The target is a STAS domain-containing protein from Gammaproteobacteria, with the sequence: MSLELVEPGHFKLSGIINFETAPVIELQGRKLLESTSEDRWEISLRGVSQADSSALSVCLSWVRLAREHNKSICFSSMPVKLKALAQVCGIQGLINSVSCLAE

The starting antibody Fv, whose heavy (H:) and light (L:) chains are each numbered sequentially, is: VH: QVQLVQSGAEVKKPGASVKVSCKGSGYTFTKYYLHWVRQAPGQRLEWIGEISPRSRFRYYNQKFKGRVTLTVDISASTAYMELSSLRSEDTAVYYCARDLNQDSDLRLLGVWGQGTLVTVSS VL: DVVMTQSPLSLPVTPGEPASISCRSSQSLLYFGEVNLLNWYLQKPGQSPQLLIYGASDRFSGVPDRFSGSGSGTDFTLKISRVEAEDVGVYYCMQTLQEHFTFGQGTKVEIK

Predicted complex (target, then binder):
């Protein structure tokens, strides 16, 4: 129902992310990410079934967290609807820059 | 044309392992998730897991976690499924299948391998 | 786990007549309030499964228009407007909303 460690350095974000759930998801995910020893965090959004703009805020918070800990971070399988929301919010470029498919 | 060609039938004893290969052709191997699905005799299709060939991200049906390993060899455009600690219940046809929608919210299996029969008998 | 339940499990049909297959999920398959992540597959005797319908209602490339899918949320239907001999086999619905993905029991369509 939030961020799950799948393999070392690989995480899956799942469930419904809205303004009510986002603060808890961000905090629990922050604690999990901080507990890992890997230098690269890869986060799949393949399990997200509903989201609003708060999901983008959670992702950006973890981008900031990675920078603070001198780690790299990327996101994969971001829902098309969430990418469309990122465009409306004017942050598509930032979201694209942290895609795991970006090279 | 897009094709997935699997390795041949296998006969194994309980407790052994099997490794099934799935060679993709006619497309860019790293742009699509690959899935594994099995079908025991007379039973429904059962999803085993998926792998991204590019990132090596893997996700497994929890029923198989600890016994299944999905891997890829990108230079050979080939995916592998290894299932360990085989039991008679693992007798099935094992399929690989390619997702047709890279980075899409539509998750569908439009291209299937021919299947590989794995028989587990003492 | 999302449980998928099909009915009927066996469906003998007369060629040229319609057929209808029901699929129910234990929870809604509606994704972002817009698309139902439900697919239909046909497995002809001795063959690999082949995709017929995705997104509950969209026909895959090359699938004849006698096949149609409908439904939303938890209740879905596959219809064949006029069954042909080549349509025999086992039909499966599959949910792809939540990993691990799950299939229905299958509906075996046979000619009477």
């Amino acid at each position: 129902m939030s961020l799950e460690l799948v393999e070392p350095g690989h995480f899956k974000l799942s469930g419904i992310i809205n303004f009510e759930t986002a603060p808890v998801i961000e905090l629990q995910g922050r604690k999990l990410l901080e507990s890992t020893s890997e230098d690269r965090w890869e986060i799949s959004l393949r399990g997200v079934s509903q989201a609003d703009s708060s999901a983008l805020s959670v992702c950006l918070s973890w981008v900031r967290l990675a920078r603070e800990h001198n780690k790299s971070i990327c996101f994969s399988s971001m829902p098309v609807k969430l990418k469309a929301l990122a465009q409306v919010c004017g942050i598509q470029g930032l979201i694209n820059s942290v895609s795991c498919l970006a090279e | 044309q897009v094709q997935l060609v699997q390795s041949g039938a296998e006969v194994k004893k309980p407790g052994a392992s099997v490794k099934v290969s799935c060679k993709g052709s006619g497309y860019t191997f790293t742009k699509y998730y690959l899935h594994w699905v099995r079908q025991a005799p007379g039973q429904r299709l059962e999803w085993i897991g998926e792998i991204s060939p590019r990132s090596r991200f893997r996700y497994y049906n929890q029923k198989f976690k600890g016994r299944v390993t999905l891997t890829v060899d990108i230079s050979a455009s080939t995916a592998y499924m290894e299932l360990s600690s085989l039991r008679s219940e693992d007798t099935a046809v094992y399929y690989c299948a390619r997702d047709l929608n890279q980075d899409s919210d539509l998750r569908l299996l439009g291209v299937w391998g021919q299947g590989t029969l794995v028989t587990v008998s003492s | 786990d999302v449980v998928m339940t099909q009915s009927p499990l066996s469906l003998p049909v007369t060629p040229g007549e319609p057929a209808s297959i029901s699929c129910r999920s234990s929870q809604s398959l509606l994704y972002f309030g817009e698309v139902n992540l439900l697919n239909w597959y046909l497995q002809k005797p001795g063959q690999s499964p082949q995709l017929l319908i995705y997104g509950a209602s969209d026909r895959f490339s090359g699938v004849p228009d006698r096949f149609s899918g409908s439904g939303s949320g938890t209740d879905f239907t596959l219809k064949i407007s006029r069954v042909e001999a080549e349509d025999v086999g086992v039909y499966y619905c599959m949910q792809t909303l939540q990993e691990h993905f799950t299939f229905g029991q299958g509906t075996k369509v046979e000619i009477k």

All structures and binding effects described here are predicted by computation, and none has been measured in the laboratory.

The first mutant has aspartate in place of H:Ser55, leucine in place of H:Asp103, tyrosine in place of H:Asp105 and histidine in place of H:Arg107. Together they make predicted binding much weaker. In the starting design, H:Asp105 and H:Arg107 hydrogen-bond to the target backbone at Val80 and Arg46, respectively. Losing these bonds may matter, but the mutant cannot be placed reliably on the target, and the starting design remains the running best.

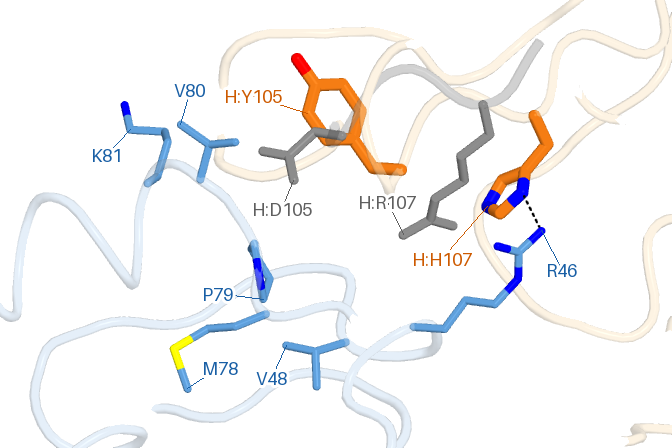
Histidine in place of H:Arg107 and tyrosine in place of H:Asp105, with old side chains gray, new ones orange and target residues, including Arg46 and Val80, blue. Dashes in these pictures mark polar contacts in a single prediction; the discussion ignores those that don't recur across predictions.

According to the prediction, the variant with asparagine in place of H:Arg54 and serine in place of L:Glu99 binds about as well as the running best, which is retained. The asparagine still rests against target Leu101. The serine exchanges salt bridges to target Lys12 and Arg46 for a hydrogen bond to Lys12, suggesting that the charge here is dispensable.

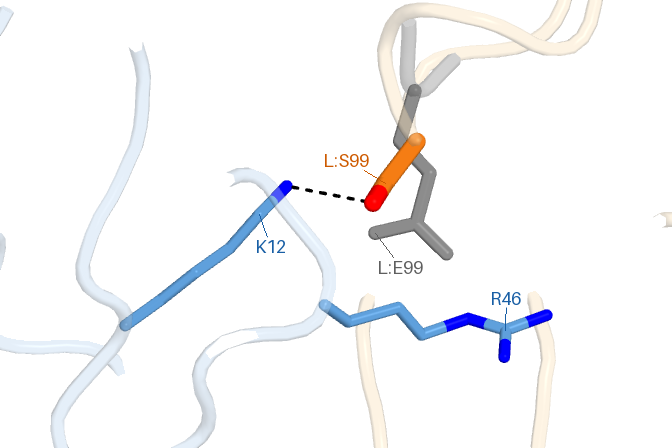
Serine in place of L:Glu99, with target Lys12 and Arg46.

The mutant with proline in place of H:Ser104 looks like a large step backward in predicted binding. The serine has no stable target contact, and the mutant yields no dependable complex, so contacts do not explain the loss.

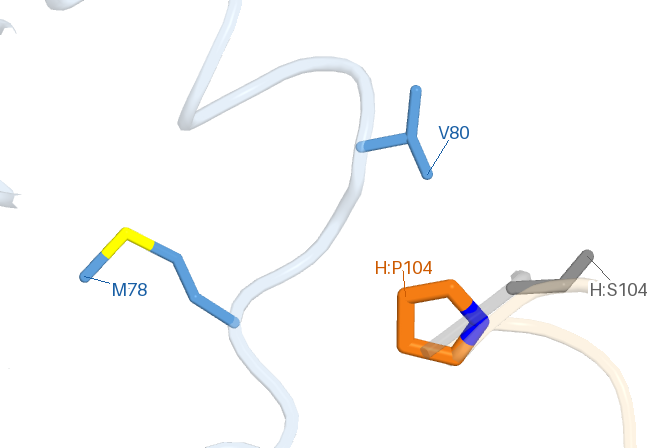
Proline in place of H:Ser104, with target Met78 and Val80.

Combining glutamate in place of H:Asp99, glutamate in place of H:Gln102, proline in place of H:Ser104 and alanine in place of L:Phe60 makes predicted binding stronger, and all four are carried forward. H:Glu99 preserves the salt bridge to target Arg46, the proline grazes target Val80, and the other two positions make no lasting contact. Since proline alone is unfavorable, its effect appears to depend on the accompanying mutations, and none can be credited individually.

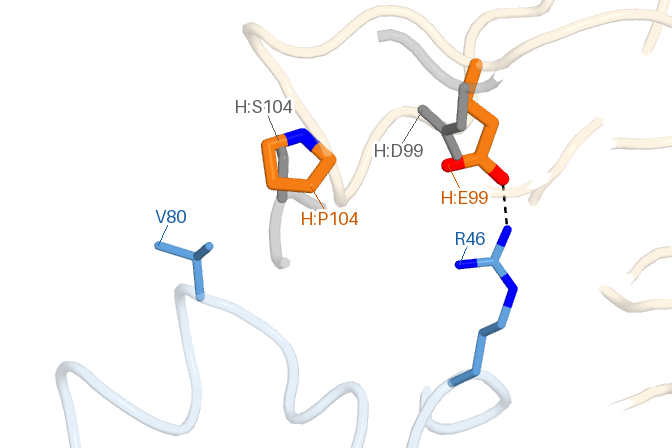
Glutamate in place of H:Asp99 and proline in place of H:Ser104, with target Arg46 and Val80.

The variant with glutamate in place of H:Tyr59 is predicted to bind worse than the new running best. The tyrosine lies against target Glu4, Val6 and Lys12 and hydrogen-bonds to Glu4. Glutamate offers only a salt bridge to Lys12, which apparently cannot replace the ring's broad contact.

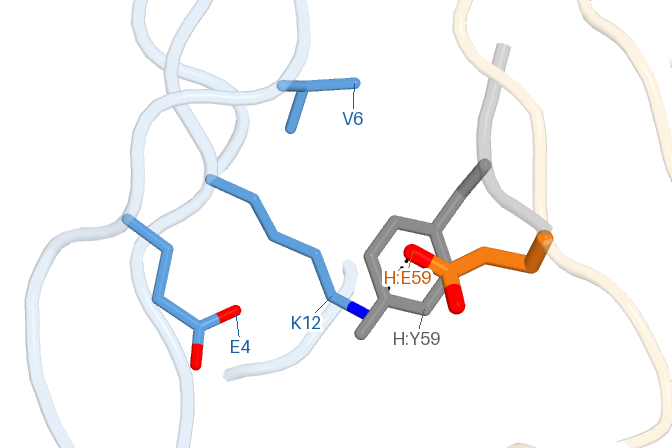
Glutamate in place of H:Tyr59, with target Glu4, Val6 and Lys12.

The mutant with phenylalanine in place of H:Tyr33 looks neutral in the prediction and is not adopted. The ring still meets target Arg46, while the hydrogen bond to target Ser77 disappears. The hydroxyl therefore seems to contribute little.

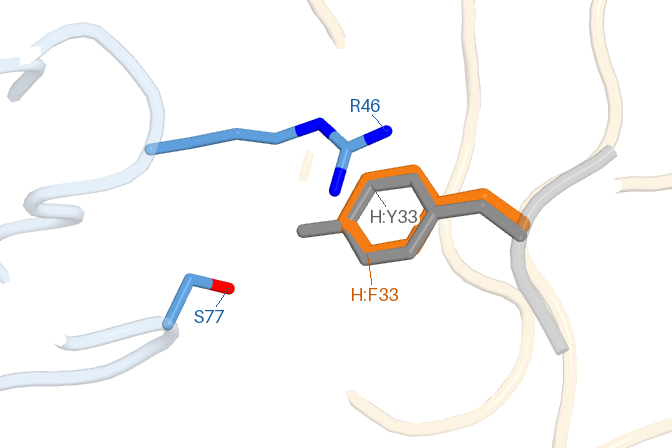
Phenylalanine in place of H:Tyr33, with target Arg46 and Ser77.

Introducing aspartate in place of H:Glu50, serine in place of H:Arg58, asparagine in place of H:Tyr59 and tryptophan in place of H:Arg107 makes computed binding weaker. H:Asp50 still pairs with target Arg46, and the asparagine and tryptophan both touch it. However, the binder shifts, losing the salt bridges from H:Arg58 to target Glu7 and from H:Glu99 to Arg46. New contacts, including a bridge from H:Asp103 to target Lys83, apparently fail to compensate.

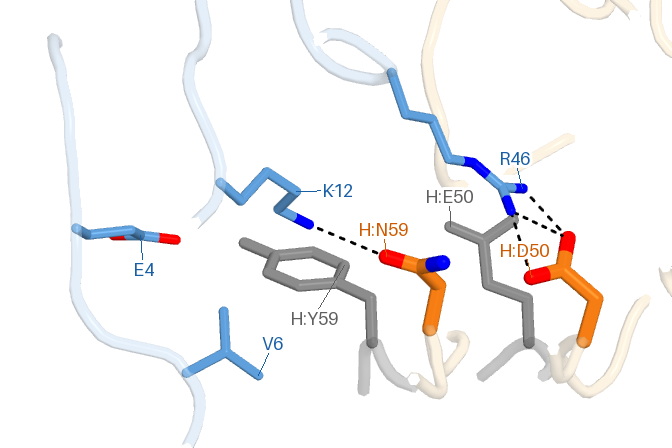
Asparagine in place of H:Tyr59 and aspartate in place of H:Glu50, with target Glu4, Val6, Lys12 and Arg46.

According to the prediction, the variant with histidine in place of H:Tyr33 and tyrosine in place of L:Phe32 binds worse than the running best. Histidine stays against target Arg46 but lacks the bond to target Ser77. The new tyrosine retains target Gln50, Ala51 and Lys81 while losing Val48, Ser49 and Pro79. Its hydroxyl may fit poorly between these loops, although either mutation could be responsible.

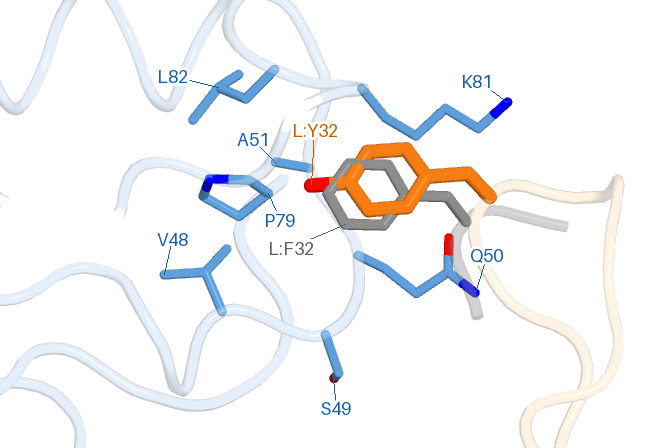
Tyrosine in place of L:Phe32, with target Val48 to Ala51, Pro79 and Lys81.

The mutant with phenylalanine in place of H:Tyr59 and serine in place of L:Phe32 looks like a major setback in predicted binding. No reliable complex emerges. The first mutation removes a hydroxyl near target Glu4, whereas the second removes an entire ring from between the target loops bearing Ser49 and Pro79, plausibly the greater loss.

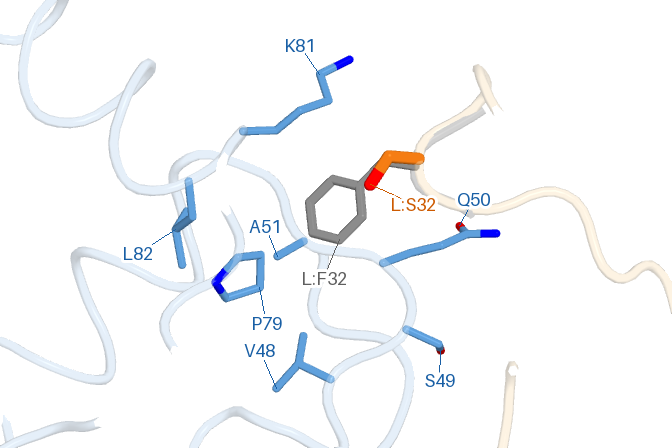
Serine in place of L:Phe32, with target Val48 to Ala51, Pro79 and Lys81.

Together, threonine in place of H:Tyr33, tyrosine in place of both H:Glu50 and H:Glu99, and threonine in place of L:Gly33 make modelled binding much weaker. Both new tyrosines contact target Arg46, but the glutamates' salt bridges are gone and H:Thr33 scarcely reaches it. L:Thr33, like the glycine, only brushes target Gln50. Stripping negative charge from around the arginine is a likely cause.

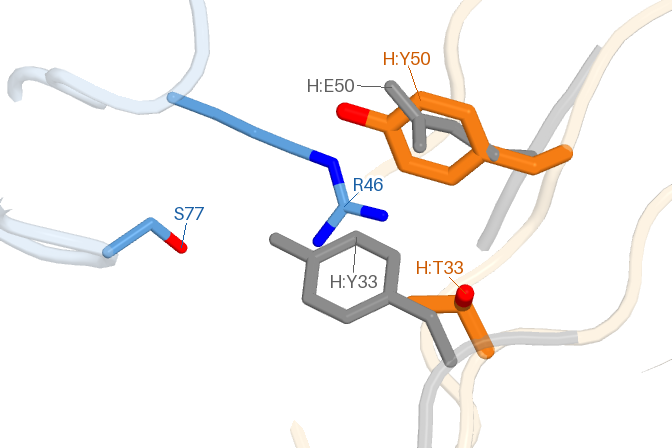
Threonine in place of H:Tyr33 and tyrosine in place of H:Glu50, with target Arg46 and Ser77.

The variant with alanine in place of H:Ser55 is predicted to bind better than the running best, and replaces it. Neither side chain holds a contact with the target, so the effect is probably indirect, perhaps through the conformation of the loop. Neighboring H:Arg56 gains a salt bridge to target Glu42, and H:Phe57 settles against target His10 and Glu42, while H:Tyr59 leaves target Glu4.

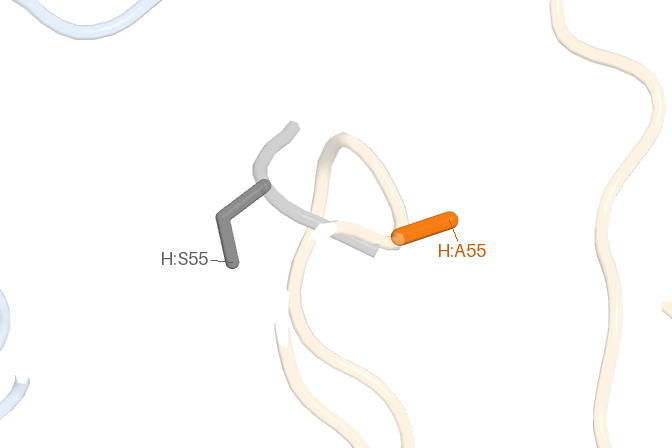
Alanine in place of H:Ser55, with the old binder laid onto the new pose and no target residue close enough to draw.

The mutant with glycine in place of H:Arg107 and asparagine in place of L:Gly33 looks like a large step backward in the prediction. Glycine gives up the hydrogen bond to the backbone of target Arg46 and most of the packing there, while the asparagine only grazes target Gln50. The binder also shifts, suggesting that the long side chain at H:107 helps to position it.

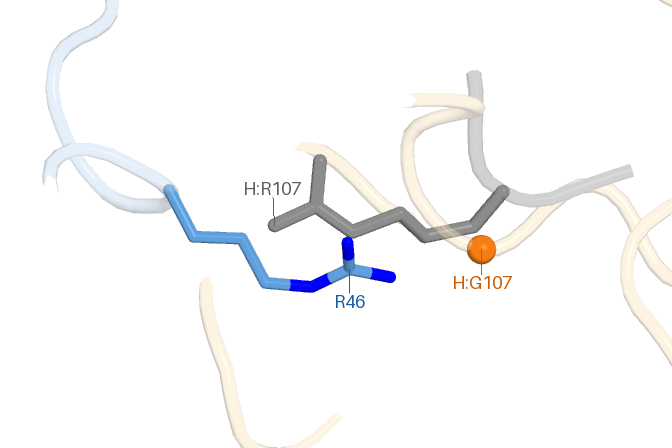
Glycine in place of H:Arg107, with target Arg46 and the old binder laid onto the new pose.

Glutamine in place of H:Glu50 leaves predicted binding about the same and is not kept. The salt bridge to target Arg46 dwindles to a marginal contact. This charge may be expendable because H:Glu99 also pairs with that arginine.

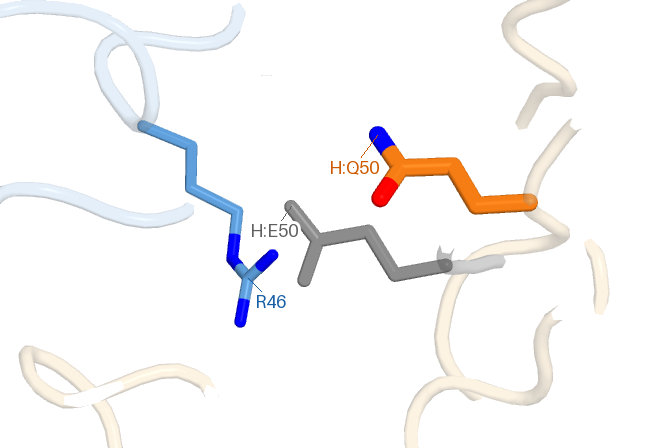
Glutamine in place of H:Glu50, with target Arg46.

According to the prediction, the variant with serine in place of L:Tyr31 and aspartate in place of L:Glu34 binds far worse than the running best. Both original residues lie against target Lys81, and the glutamate forms a salt bridge with it. Serine merely skims target Ser49 and Gln50, and aspartate makes no stable contact despite keeping the charge. Reach thus appears important around this lysine.

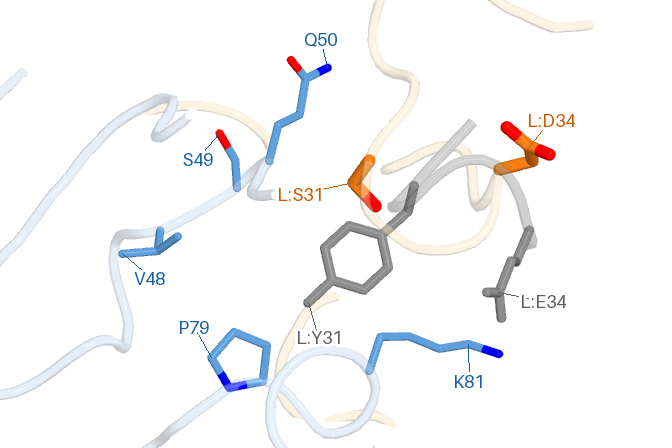
Serine in place of L:Tyr31 and aspartate in place of L:Glu34, with target Ser49, Gln50 and Lys81.

The mutant with threonine in place of H:Tyr33, tyrosine in place of H:Arg54, asparagine in place of H:Asp105 and tyrosine in place of H:Arg107 looks like a severe loss in predicted binding. The original residues contact target Arg46, Ser77, Pro79 to Lys81, and Glu103. Without a trustworthy structure for the mutant, the loss cannot be traced to any one of these contacts.

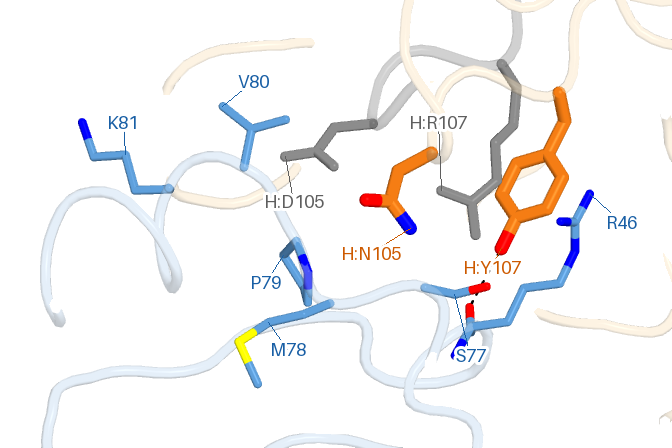
Asparagine in place of H:Asp105 and tyrosine in place of H:Arg107, with target Arg46 and Ser77 to Lys81.

Combining serine in place of H:Thr30, glycine in place of H:Ser52, aspartate in place of H:Glu99 and histidine in place of H:Arg107 makes computed binding much weaker. The serine and glycine make no firm contact, while the aspartate and histidine both still engage target Arg46. Elsewhere, H:Arg58 and H:Tyr59 lose hydrogen bonds to target Lys12 and Ser44. Those bonds also vanish with glutamine at H:50, at no apparent cost, so the contacts leave this result largely unexplained.

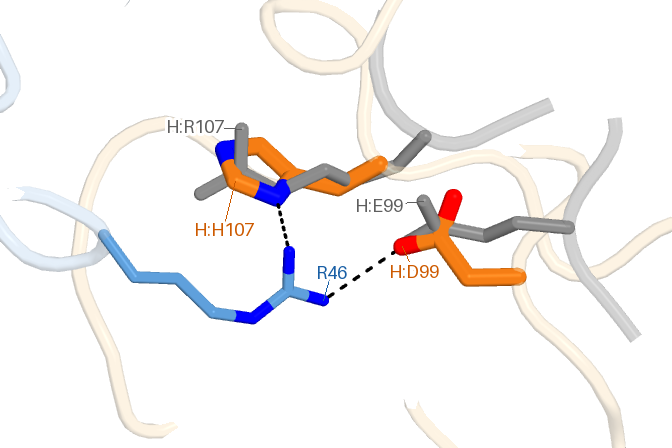
Histidine in place of H:Arg107 and aspartate in place of H:Glu99, with target Arg46.

The variant with leucine in place of L:Phe32 is predicted to bind far worse than the running best. Phenylalanine contacts target Gln50, Ala51, Pro79, Lys81 and Leu82, whereas leucine reaches only Gln50 and Lys81 and loses the backbone hydrogen bond to Gln50. This single mutation suggests that hydrophobicity alone is insufficient and that the site suits a broad, flat ring.

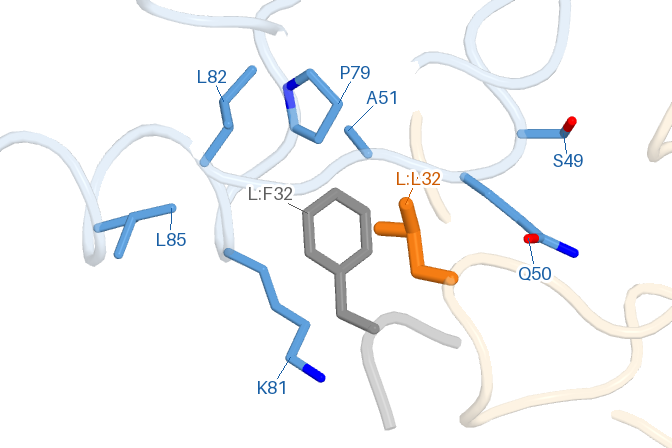
Leucine in place of L:Phe32, with target Gln50, Ala51, Pro79, Lys81 and Leu82.

The mutant with serine in place of H:Thr30 and lysine in place of H:Arg107 looks like an improvement in predicted binding and becomes the running best. Serine drops a faint contact with target Glu103. Lysine still lies against the like-charged target Arg46, without the hydrogen bond to its backbone, and L:Leu97 gains contact with target Ser49. The slimmer lysine may fit more easily, but the contacts do not clearly explain the gain, and neither mutation is tested alone.

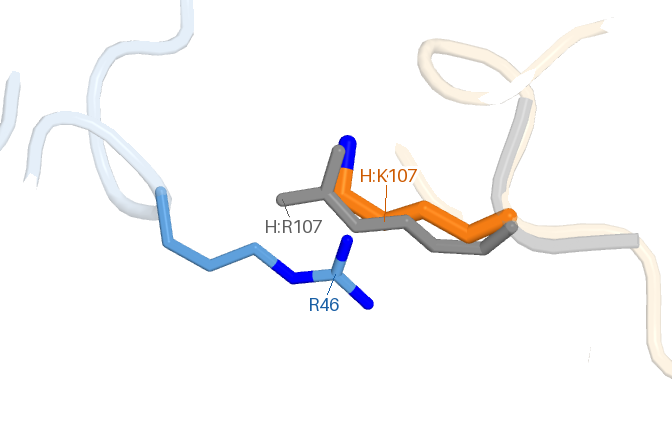
Lysine in place of H:Arg107, with target Arg46.

This design is the best overall and is predicted to bind far better than the start. It carries H:Ser30, H:Ala55, H:Glu99, H:Glu102, H:Pro104, H:Lys107 and L:Ala60, and its sequence is: VH: QVQLVQSGAEVKKPGASVKVSCKGSGYTFSKYYLHWVRQAPGQRLEWIGEISPRARFRYYNQKFKGRVTLTVDISASTAYMELSSLRSEDTAVYYCARELNEDPDLKLLGVWGQGTLVTVSS VL: DVVMTQSPLSLPVTPGEPASISCRSSQSLLYFGEVNLLNWYLQKPGQSPQLLIYGASDRASGVPDRFSGSGSGTDFTLKISRVEAEDVGVYYCMQTLQEHFTFGQGTKVEIK

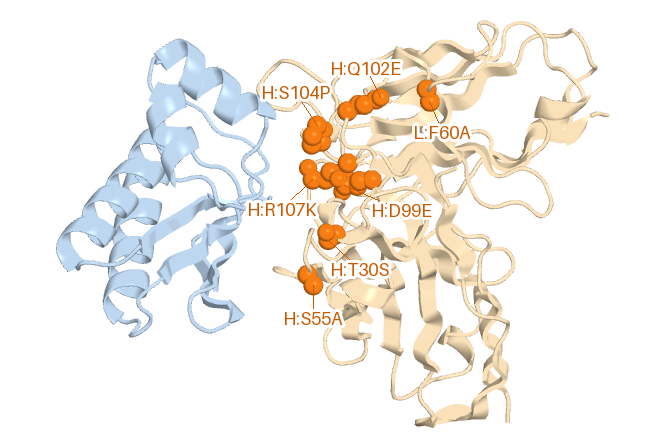
The final complex, with the target pale blue, the binder pale orange and side chains that differ from the start as orange spheres.

The predictions favor a binder that engages three parts of this target. Around target Arg46, they favor tyrosine or phenylalanine at H:33, an acidic residue at H:99 and a long, flexible side chain at H:107, which is lysine in the best design. The charge at H:50 can be spared by itself. Combinations that remove both heavy-chain acids, or put glycine or a ring at H:107, fare poorly.

At the target loops bearing Gln50 and Lys81, the clearest predicted preference is for phenylalanine at L:32, where leucine alone, and serine or tyrosine in combination, are unfavorable. L:Tyr31 and L:Glu34 hold target Lys81 and should not be shortened together, while H:Asp105 supplies hydrogen bonds to the backbone of that loop.

On the target strands bearing Lys12 and Glu42, the favored design presents aromatic rings at H:57 and H:59, supported by alanine at H:55. Trading the ring at H:59 for an acid is best avoided, even though it gains a salt bridge.